Client: The target is the DUF4367 domain-containing protein from Paenibacillus: MIKKLIVTGTVLTACIAAGIYYPFLGQSDKILKPVIPNMASYPYVEMEDLVGRADVVAHGIVKKRGKTQIVKIPVSTEIDVTKENEGKFLESVETPVTIEVMDTIKDKEKKKTIIYWEEGGELSDRIVEPDGGFPQEGDEVVIFLNQSGHSWGAQGVLKVNDNQVDVLENKQIRKYNLEDFDTKLKNLVANNK

The starting nanobody, numbered sequentially along its chain, is: QVQLQESGGGLVQPGGSLRLSCAASGDFDKVRAVGWYRQAPGHQRELVAVKIGEPRIHYTESVKGRFTISRDNARKMVYLQMNSLKPEDTAVYYCNANIPGDPDEYSEDKNYWGQGTQVTVSS

Predicted starting complex, target first:
Amino acid sequence: MIKKLIVTGTVLTACIAAGIYYPFLGQSDKILKPVIPNMASYPYVEMEDLVGRADVVAHGIVKKRGKTQIVKIPVSTEIDVTKENEGKFLESVETPVTIEVMDTIKDKEKKKTIIYWEEGGELSDRIVEPDGGFPQEGDEVVIFLNQSGHSWGAQGVLKVNDNQVDVLENKQIRKYNLEDFDTKLKNLVANNK
Amino acid sequence: QVQLQESGGGLVQPGGSLRLSCAASGDFDKVRAVGWYRQAPGHQRELVAVKIGEPRIHYTESVKGRFTISRDNARKMVYLQMNSLKPEDTAVYYCNANIPGDPDEYSEDKNYWGQGTQVTVSS
Repeated sequence: MIKKLIVTGTVLTACIAAGIYYPFLGQSDKILKPVIPNMASYPYVEMEDLVGRADVVAHGIVKKRGKTQIVKIPVSTEIDVTKENEGKFLESVETPVTIEVMDTIKDKEKKKTIIYWEEGGELSDRIVEPDGGFPQEGDEVVIFLNQSGHSWGAQGVLKVNDNQVDVLENKQIRKYNLEDFDTKLKNLVANNK
Repeated sequence: QVQLQESGGGLVQPGGSLRLSCAASGDFDKVRAVGWYRQAPGHQRELVAVKIGEPRIHYTESVKGRFTISRDNARKMVYLQMNSLKPEDTAVYYCNANIPGDPDEYSEDKNYWGQGTQVTVSS
């Protein structure tokens, strides 16, 4: 957060006073690459609707962050498709994040580990920042996924801090105790049958 | 490995509607992106619609507002609802599925294709 403040728009002008420059260099090994926001738009979704749309709702721990990939979706192909995903592509940057499930709120398969395909990540030449930032290994999360492991941006990947979560409701951030939120979610799952 | 089988093509008059279906078998749970492509005689196969994750849907300009791609994970189905069809929409339509490469190994994404279904729009 603070590292982004120093490096972002103003470092490109490169006229930063030495005093400001020194404190952030020690904390900003990630600032050697440009940070580009994920350009996907995530419309606001009410909690009841989010629970209904998700195939998986789980409380868990981020176990591993895998290698960031560039997904290439061809725009046109040659007639002989066996040769060719050649041609122009739509590109999407994604990182597989393995989550160890502590409590299953909604999941027909009751998987003990799940893969979250984060829409962003670190490439050799740039960092693509997912909506809501990067959960790190060891972070505790409440997460909403579809069957392919994709979420609804920040509103679907909630970091647990000090047994609390910050939830976007009515376009405002509301803080819940984790136990109260877990109960709320389980009630919503039961009512969305 | 995913196998894809399209259905729902046919002959329809201009202004009509068709719904294409793509039945998947195998590792559909691992599919990151689903898409529909089409190929008219004498043309390259071109993207019609693709759905990546939840909010990322792209339509080629000529079908925006008329076509809707959707995915039903429980039934392992991909759909293309085609409304307000025009003679220019005449083509063989192909379903496509993209599975990420193994995240623990250096491997390329895999793309799987169906055999196609003919859509003909003529009076």

Consultant: All structures and binding outcomes here are computational estimates, and none has been measured.

Client: What does Pro55Asp do? This proline in the binder's CDR2 rests against target Tyr42.

Consultant: It is predicted to be helpful, and the variant becomes the parent sequence. Asp55 keeps Tyr42 and also reaches target Pro43, while binder Val31 and Arg45 gain backbone hydrogen bonds to target Ser148 and Thr77. Releasing the proline's constraint may let the binder settle more closely.

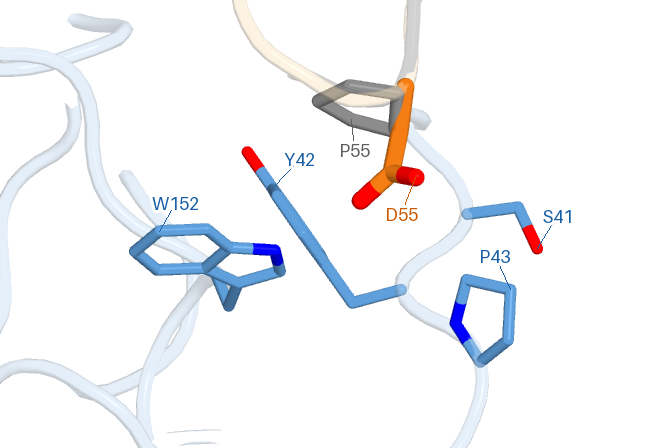
Pro55Asp near target Tyr42 and Pro43, with the old side chain gray, the new one orange and target residues blue. Each close-up shows one of several predicted models, with close polar atoms joined by dashes; some don't hold up in repeat predictions, and the text doesn't count them.

Client: Next door, binder Glu54 hydrogen-bonds to target Asn146 and lies against Trp152. What about Glu54Lys?

Consultant: The predicted effect is strongly negative, with no reliable docking arrangement. Lysine cannot accept hydrogen bonds as a carboxylate does, which probably matters here.

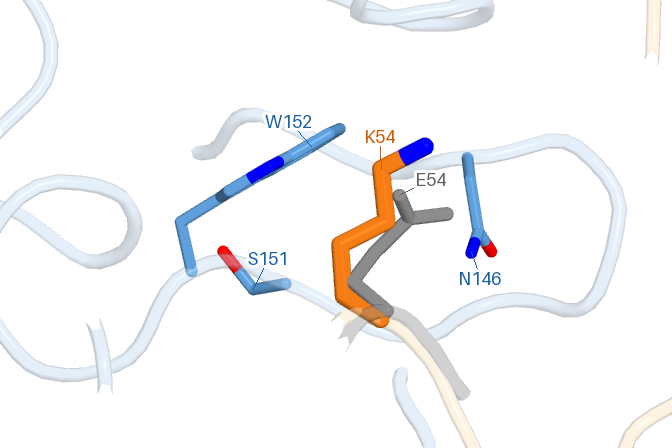
Glu54Lys with target Asn146, Ser151 and Trp152.

Client: And Ile52Thr? That CDR2 isoleucine sits against target Ile73 and Ser92.

Consultant: It scores far below the parent sequence, and the binder's placement becomes uncertain. Threonine is smaller and more polar, so it likely covers the hydrophobic Ile73 poorly.

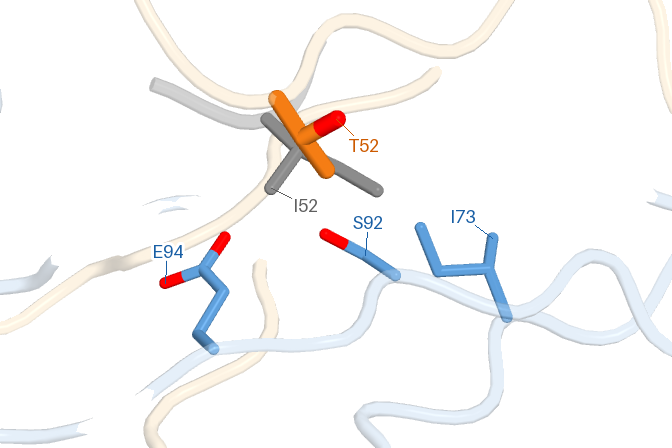
Ile52Thr with target Ile73, Ser92 and Glu94.

Client: In CDR3, Gly101 only grazes target Trp117. How does Gly101Pro fare?

Consultant: It is predicted to be harmless, but brings no clear gain and is not kept. Pro101 meets target Gln69, binder Arg32 hydrogen-bonds to that same residue, and binder Pro103 reaches target Ile115. Extra contacts do not necessarily improve a prediction.

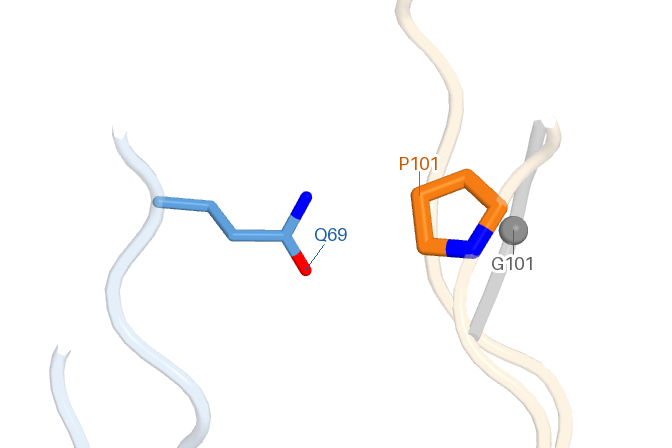
Gly101Pro beside target Gln69.

Client: Binder Pro103, in the same loop, leans on target Pro96. What happens with Pro103Arg?

Consultant: That is computed to be very unfavorable, leaving no dependable model of the complex. A long, charged side chain may be a poor replacement for a compact ring that both touches the target and shapes the loop.

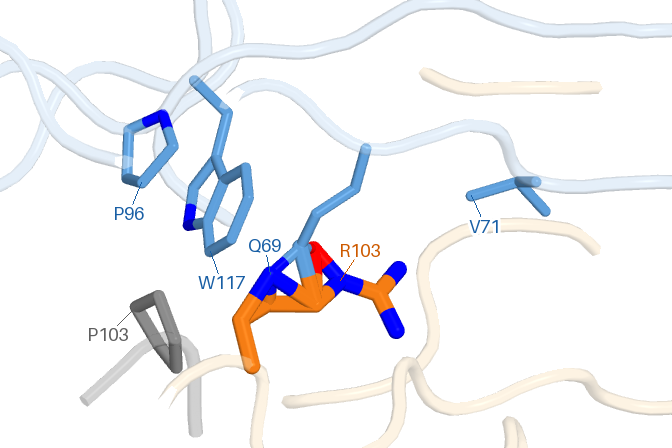
Pro103Arg with target Gln69, Val71, Pro96 and Trp117.

Client: Back in CDR2, Gly53 makes faint contact with target Asn146 and His150. What about Gly53Leu?

Consultant: It is expected to reduce affinity sharply, and no convincing bound arrangement emerges. There may be no room for leucine, or the turn may need a backbone shape that favors glycine.

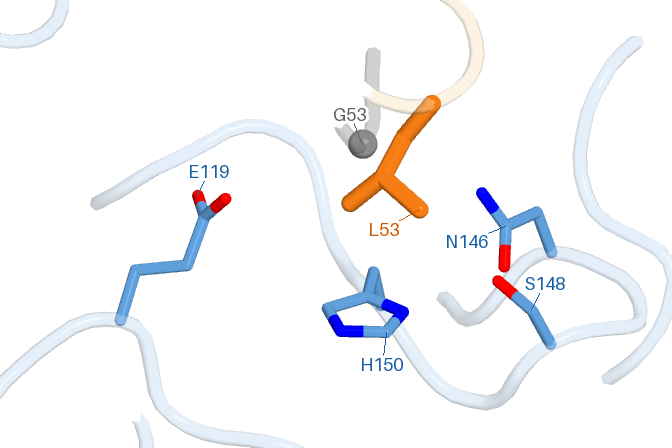
Gly53Leu with target Glu119, Asn146, Ser148 and His150.

Client: And Gly53Ser, a much smaller side chain at the same spot?

Consultant: This too scores far below the parent sequence, without a settled placement. Since even serine is poorly tolerated, the likely requirement is glycine itself, for its flexibility or its lack of a side chain.

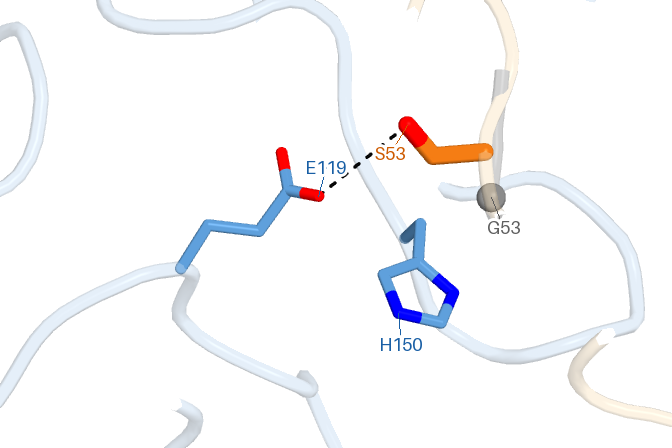
Gly53Ser near target Glu119 and His150.

Client: Suppose Gly53His comes with Asp55Tyr, replacing the aspartate that touches target Tyr42 and Pro43?

Consultant: The pair is predicted to be very harmful, and the docking is unreliable. Losing Gly53 could account for that alone, so it says little about tyrosine at binder position 55.

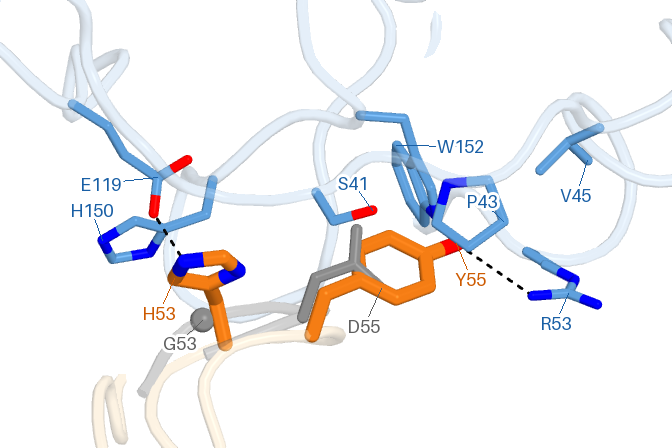
Gly53His and Asp55Tyr with target Ser41, Pro43, Glu119, His150 and Trp152.

Client: What does Pro103Gly do to the CDR3 position that meets target Pro96?

Consultant: Its predicted effect is heavily negative, again with no trustworthy complex. Glycine adds no bulk, so crowding cannot explain both edits at this position. More likely, proline's rigidity or its fit against Pro96 is needed.

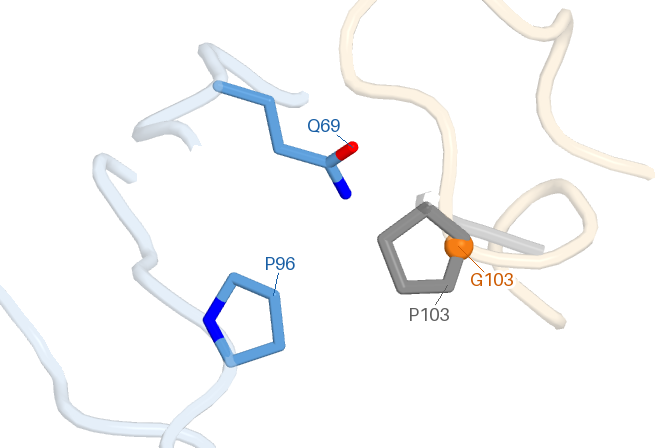
Pro103Gly near target Gln69 and Pro96.

Client: CDR1 Lys30 just brushes target Ser148. How about Lys30Arg together with Gly53Ser, near target Asn146 and His150?

Consultant: The variant is computed to be unfavorable, and its placement is uncertain. The drop is smaller than with Gly53Ser alone, but with neither complex reliably modelled, that is weak evidence for any benefit from arginine.

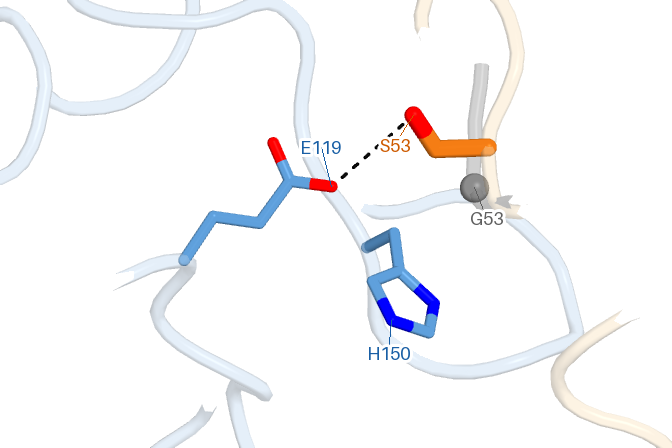
The Gly53Ser edit of this pair, near target Glu119 and His150.

Client: CDR1 Asp29 touches target Gln147, forms a backbone hydrogen bond with Ser148 and lies near the like-charged Glu109. What if Asp29Leu is paired with Ile52Ser, at the contact with target Ile73 and Ser92?

Consultant: Together they are expected to reduce affinity greatly, and no clear binding mode remains. Serine at 52 plausibly shares threonine's difficulty in covering Ile73. The effect of Leu29 cannot be separated out.

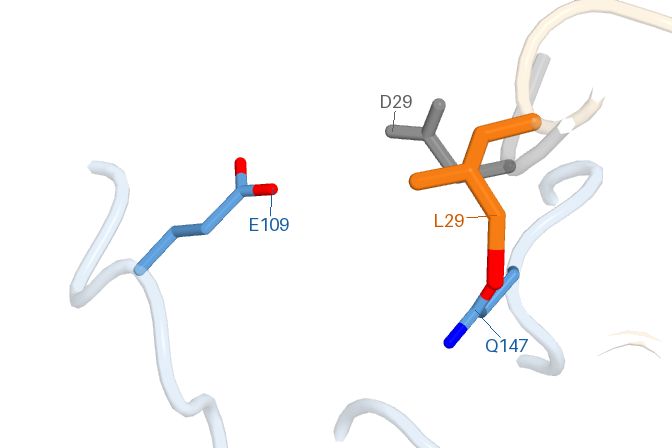
The Asp29Leu edit of this pair, with target Glu109 and Gln147.

Client: CDR2 Arg56 hydrogen-bonds to target Ser92 and lies along Glu119. What is the outlook for Arg56Asp?

Consultant: It scores level with the parent sequence and is not adopted. Asp56 only skims target Ala40 and Ser92. Binder Leu47 gains contact with target Leu90, while binder Asp29 and Val31 lose their backbone hydrogen bonds to Ser148. The positive charge at 56 appears dispensable.

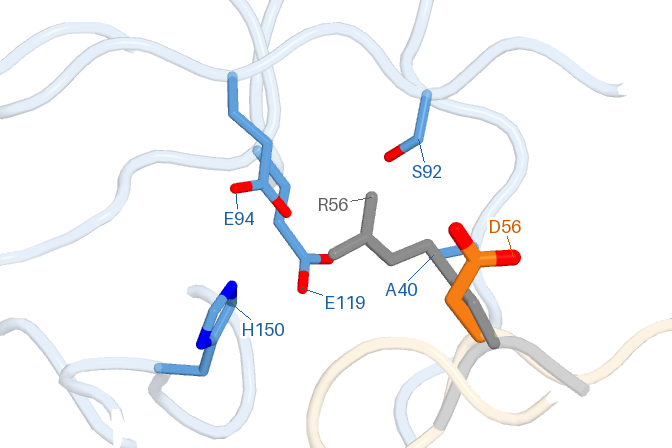
Arg56Asp with target Ala40, Ser92, Glu94, Glu119 and His150.

Client: CDR1 Arg32 forms a salt bridge with target Glu94 and contacts Val71 and His150. What about Arg32Asn?

Consultant: It is predicted to be severely harmful, with no credible docked structure. Asparagine is neutral and much shorter, so it probably supplies neither the charge pairing nor the surface contact.

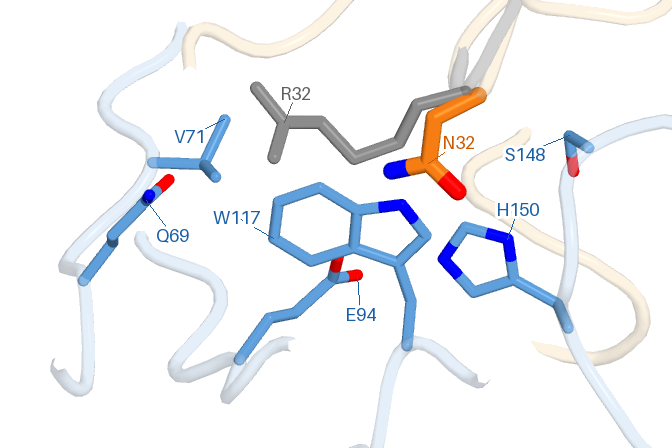
Arg32Asn, overlaid on the parent sequence's bound position, with target Val71, Glu94 and His150.

Client: And Arg56Asn, replacing the arginine beside target Ser92 and Glu119?

Consultant: The predicted effect is positive, and this becomes the parent sequence. Asn56 keeps the Ser92 hydrogen bond and nestles against target Ala40, while binder Leu47 reaches target Ile73. The backbone bonds to Ser148 disappear here too. A short, neutral amide may suit this spot because it holds Ser92 without bringing negative charge toward Glu119, as aspartate would.

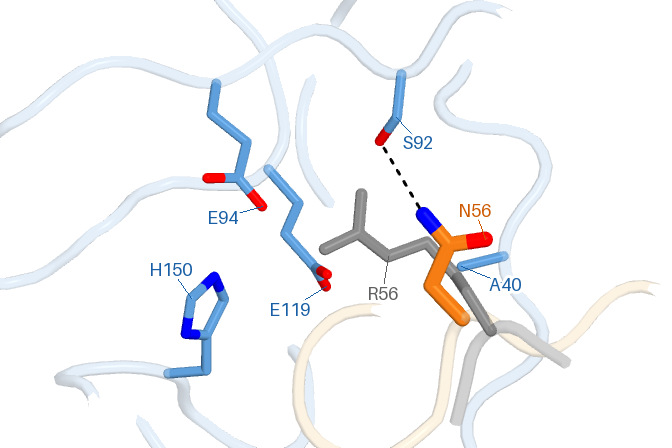
Arg56Asn with target Ala40, Ser92, Glu94, Glu119 and His150.

Client: In this parent sequence, neither Asn98 nor Gly101 in CDR3 contacts the target consistently. What do Asn98Gln and Gly101Pro do together?

Consultant: They are expected to enhance affinity substantially, and both enter the parent sequence. Gln98 hydrogen-bonds to the backbone of target Lys72, and binder Glu108 gains a salt bridge with that lysine. Pro101 lightly touches target Gln69 and Trp117. Glutamine's extra reach is a plausible cause, since Gly101Pro alone made little difference earlier, but Gln98 is never seen without the proline and the two may cooperate.

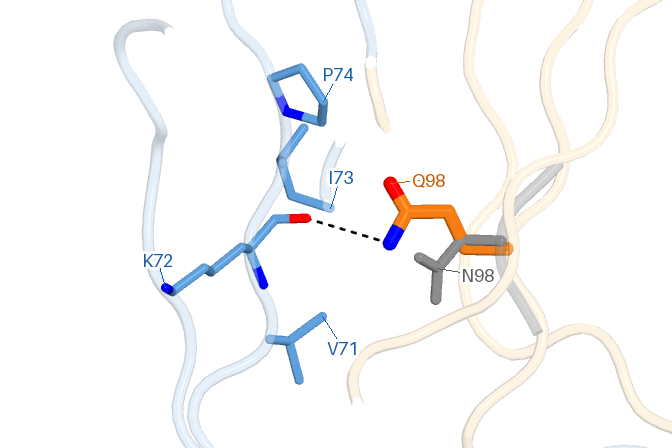
The Asn98Gln edit of this pair, with target Val71, Lys72, Ile73 and Pro74.

Client: Binder Pro100 rests on target Trp117. How does Pro100Asp compare?

Consultant: It scores far below the parent sequence. Asp100 makes only glancing contact with target Gln69 and Trp117. The salt bridges from binder Arg32 to Glu94 and binder Glu108 to Lys72 are lost, as is binder Tyr106's contact with target Lys67. Proline probably both suits the aromatic surface and holds CDR3 in position.

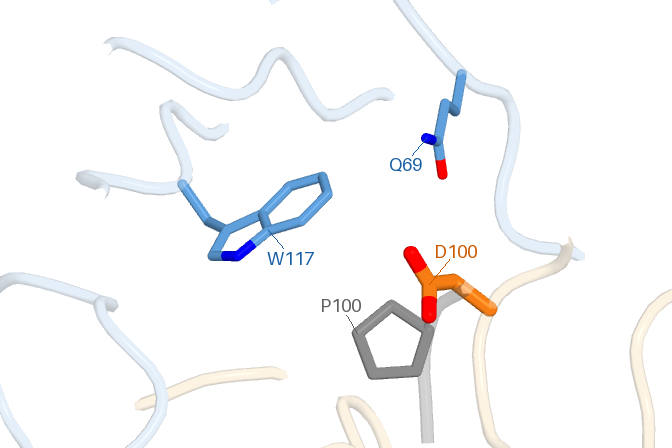
Pro100Asp with target Gln69 and Trp117.

Client: What about Asp29Ser with Ser107Asp? Binder Asp29 still touches target Gln147 near Glu109, and CDR3 Ser107 has no lasting target contact.

Consultant: The pair is predicted to be harmless but no improvement, so the parent sequence stays. Ser29 keeps the Gln147 contact without the like-charge pairing, and Asp107 stays clear of the target. That repulsion seems to cost little, unless the edits offset each other.

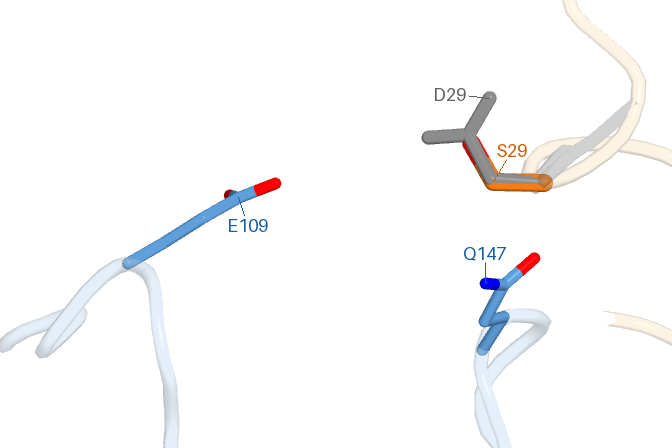
The Asp29Ser edit of this pair, with target Glu109 and Gln147.

Client: Binder Glu54 now hydrogen-bonds to both target Asn146 and Trp152, while Pro101 skims Gln69 and Trp117. What happens with Glu54Phe plus Pro101Gly?

Consultant: The combination is computed to be strongly unfavorable. Phe54 contacts target Arg53, Asn146, His150, Ser151 and Trp152, but cannot make glutamate's hydrogen bonds, and Gly101 only grazes Trp117. Binder Gly53 gains a backbone bond to Asn146, yet binder Arg32, Leu47 and Asp55 lose their links to target Gln69, Ile73 and Tyr42, respectively. A need for a hydrogen-bond acceptor at 54 would fit the lysine result too, although removing Pro101 may contribute.

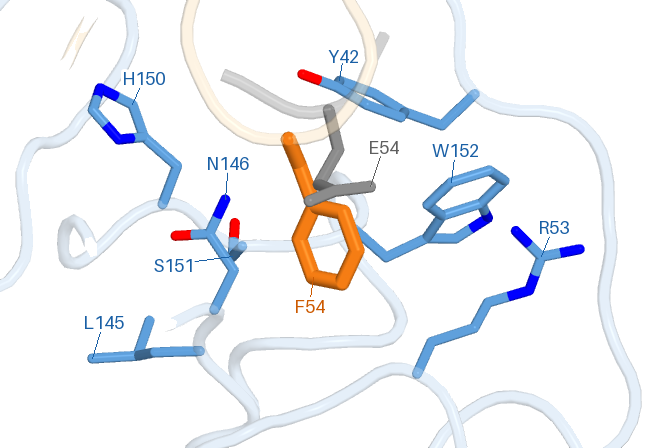
The Glu54Phe edit of this pair, with target Arg53, Asn146, His150, Ser151 and Trp152.

Client: Which design comes out best overall?

Consultant: The one carrying Pro55Asp, Arg56Asn, Asn98Gln and Gly101Pro. It scores far above the start, and its interface is modelled with confidence. Its sequence is: QVQLQESGGGLVQPGGSLRLSCAASGDFDKVRAVGWYRQAPGHQRELVAVKIGEDNIHYTESVKGRFTISRDNARKMVYLQMNSLKPEDTAVYYCNAQIPPDPDEYSEDKNYWGQGTQVTVSS

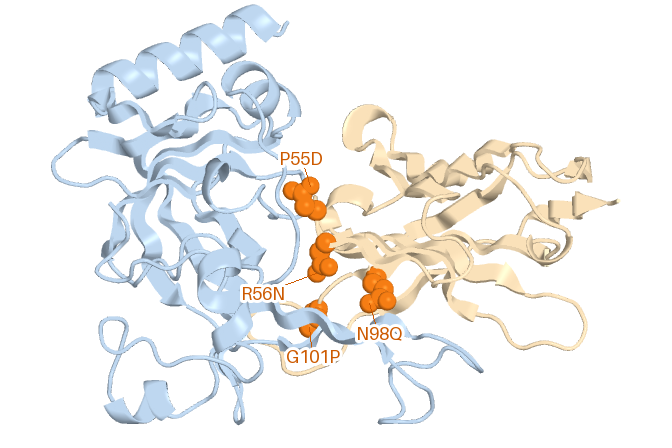
The whole final complex, with the target pale blue, the binder pale orange and side chains that differ from the start as orange spheres.

Client: So what does this target want from a binder?

Consultant: The predictions favor hydrophobic cover for target Ile73, supplied by binder Leu47, Val50 and Ile52. Beside it, framework Tyr37, Arg45 and Leu47 hydrogen-bond to the target backbone at Pro74, Thr77 and Val75, though no edit probes those bonds. Binder position 32 appears to need arginine's length and charge for target Glu94.

In CDR2, they favor glycine at 53, a carboxylate at 54 for target Asn146 and Trp152, aspartate over proline at 55, and a short neutral amide at 56 for target Ser92. In CDR3, they favor prolines at 100 and 103 against target Trp117 and Pro96, plus Gln98 together with Pro101. Binder Asp104 and Glu108 pair with target Lys64 and Lys72 in the model, while positions 29 and 107 look more forgiving.

They argue against adding a side chain at 53, putting small polar residues at 52, giving up Arg32 or Glu54, or replacing Pro100 or Pro103. Touching more of the target is not enough on its own to improve predicted binding.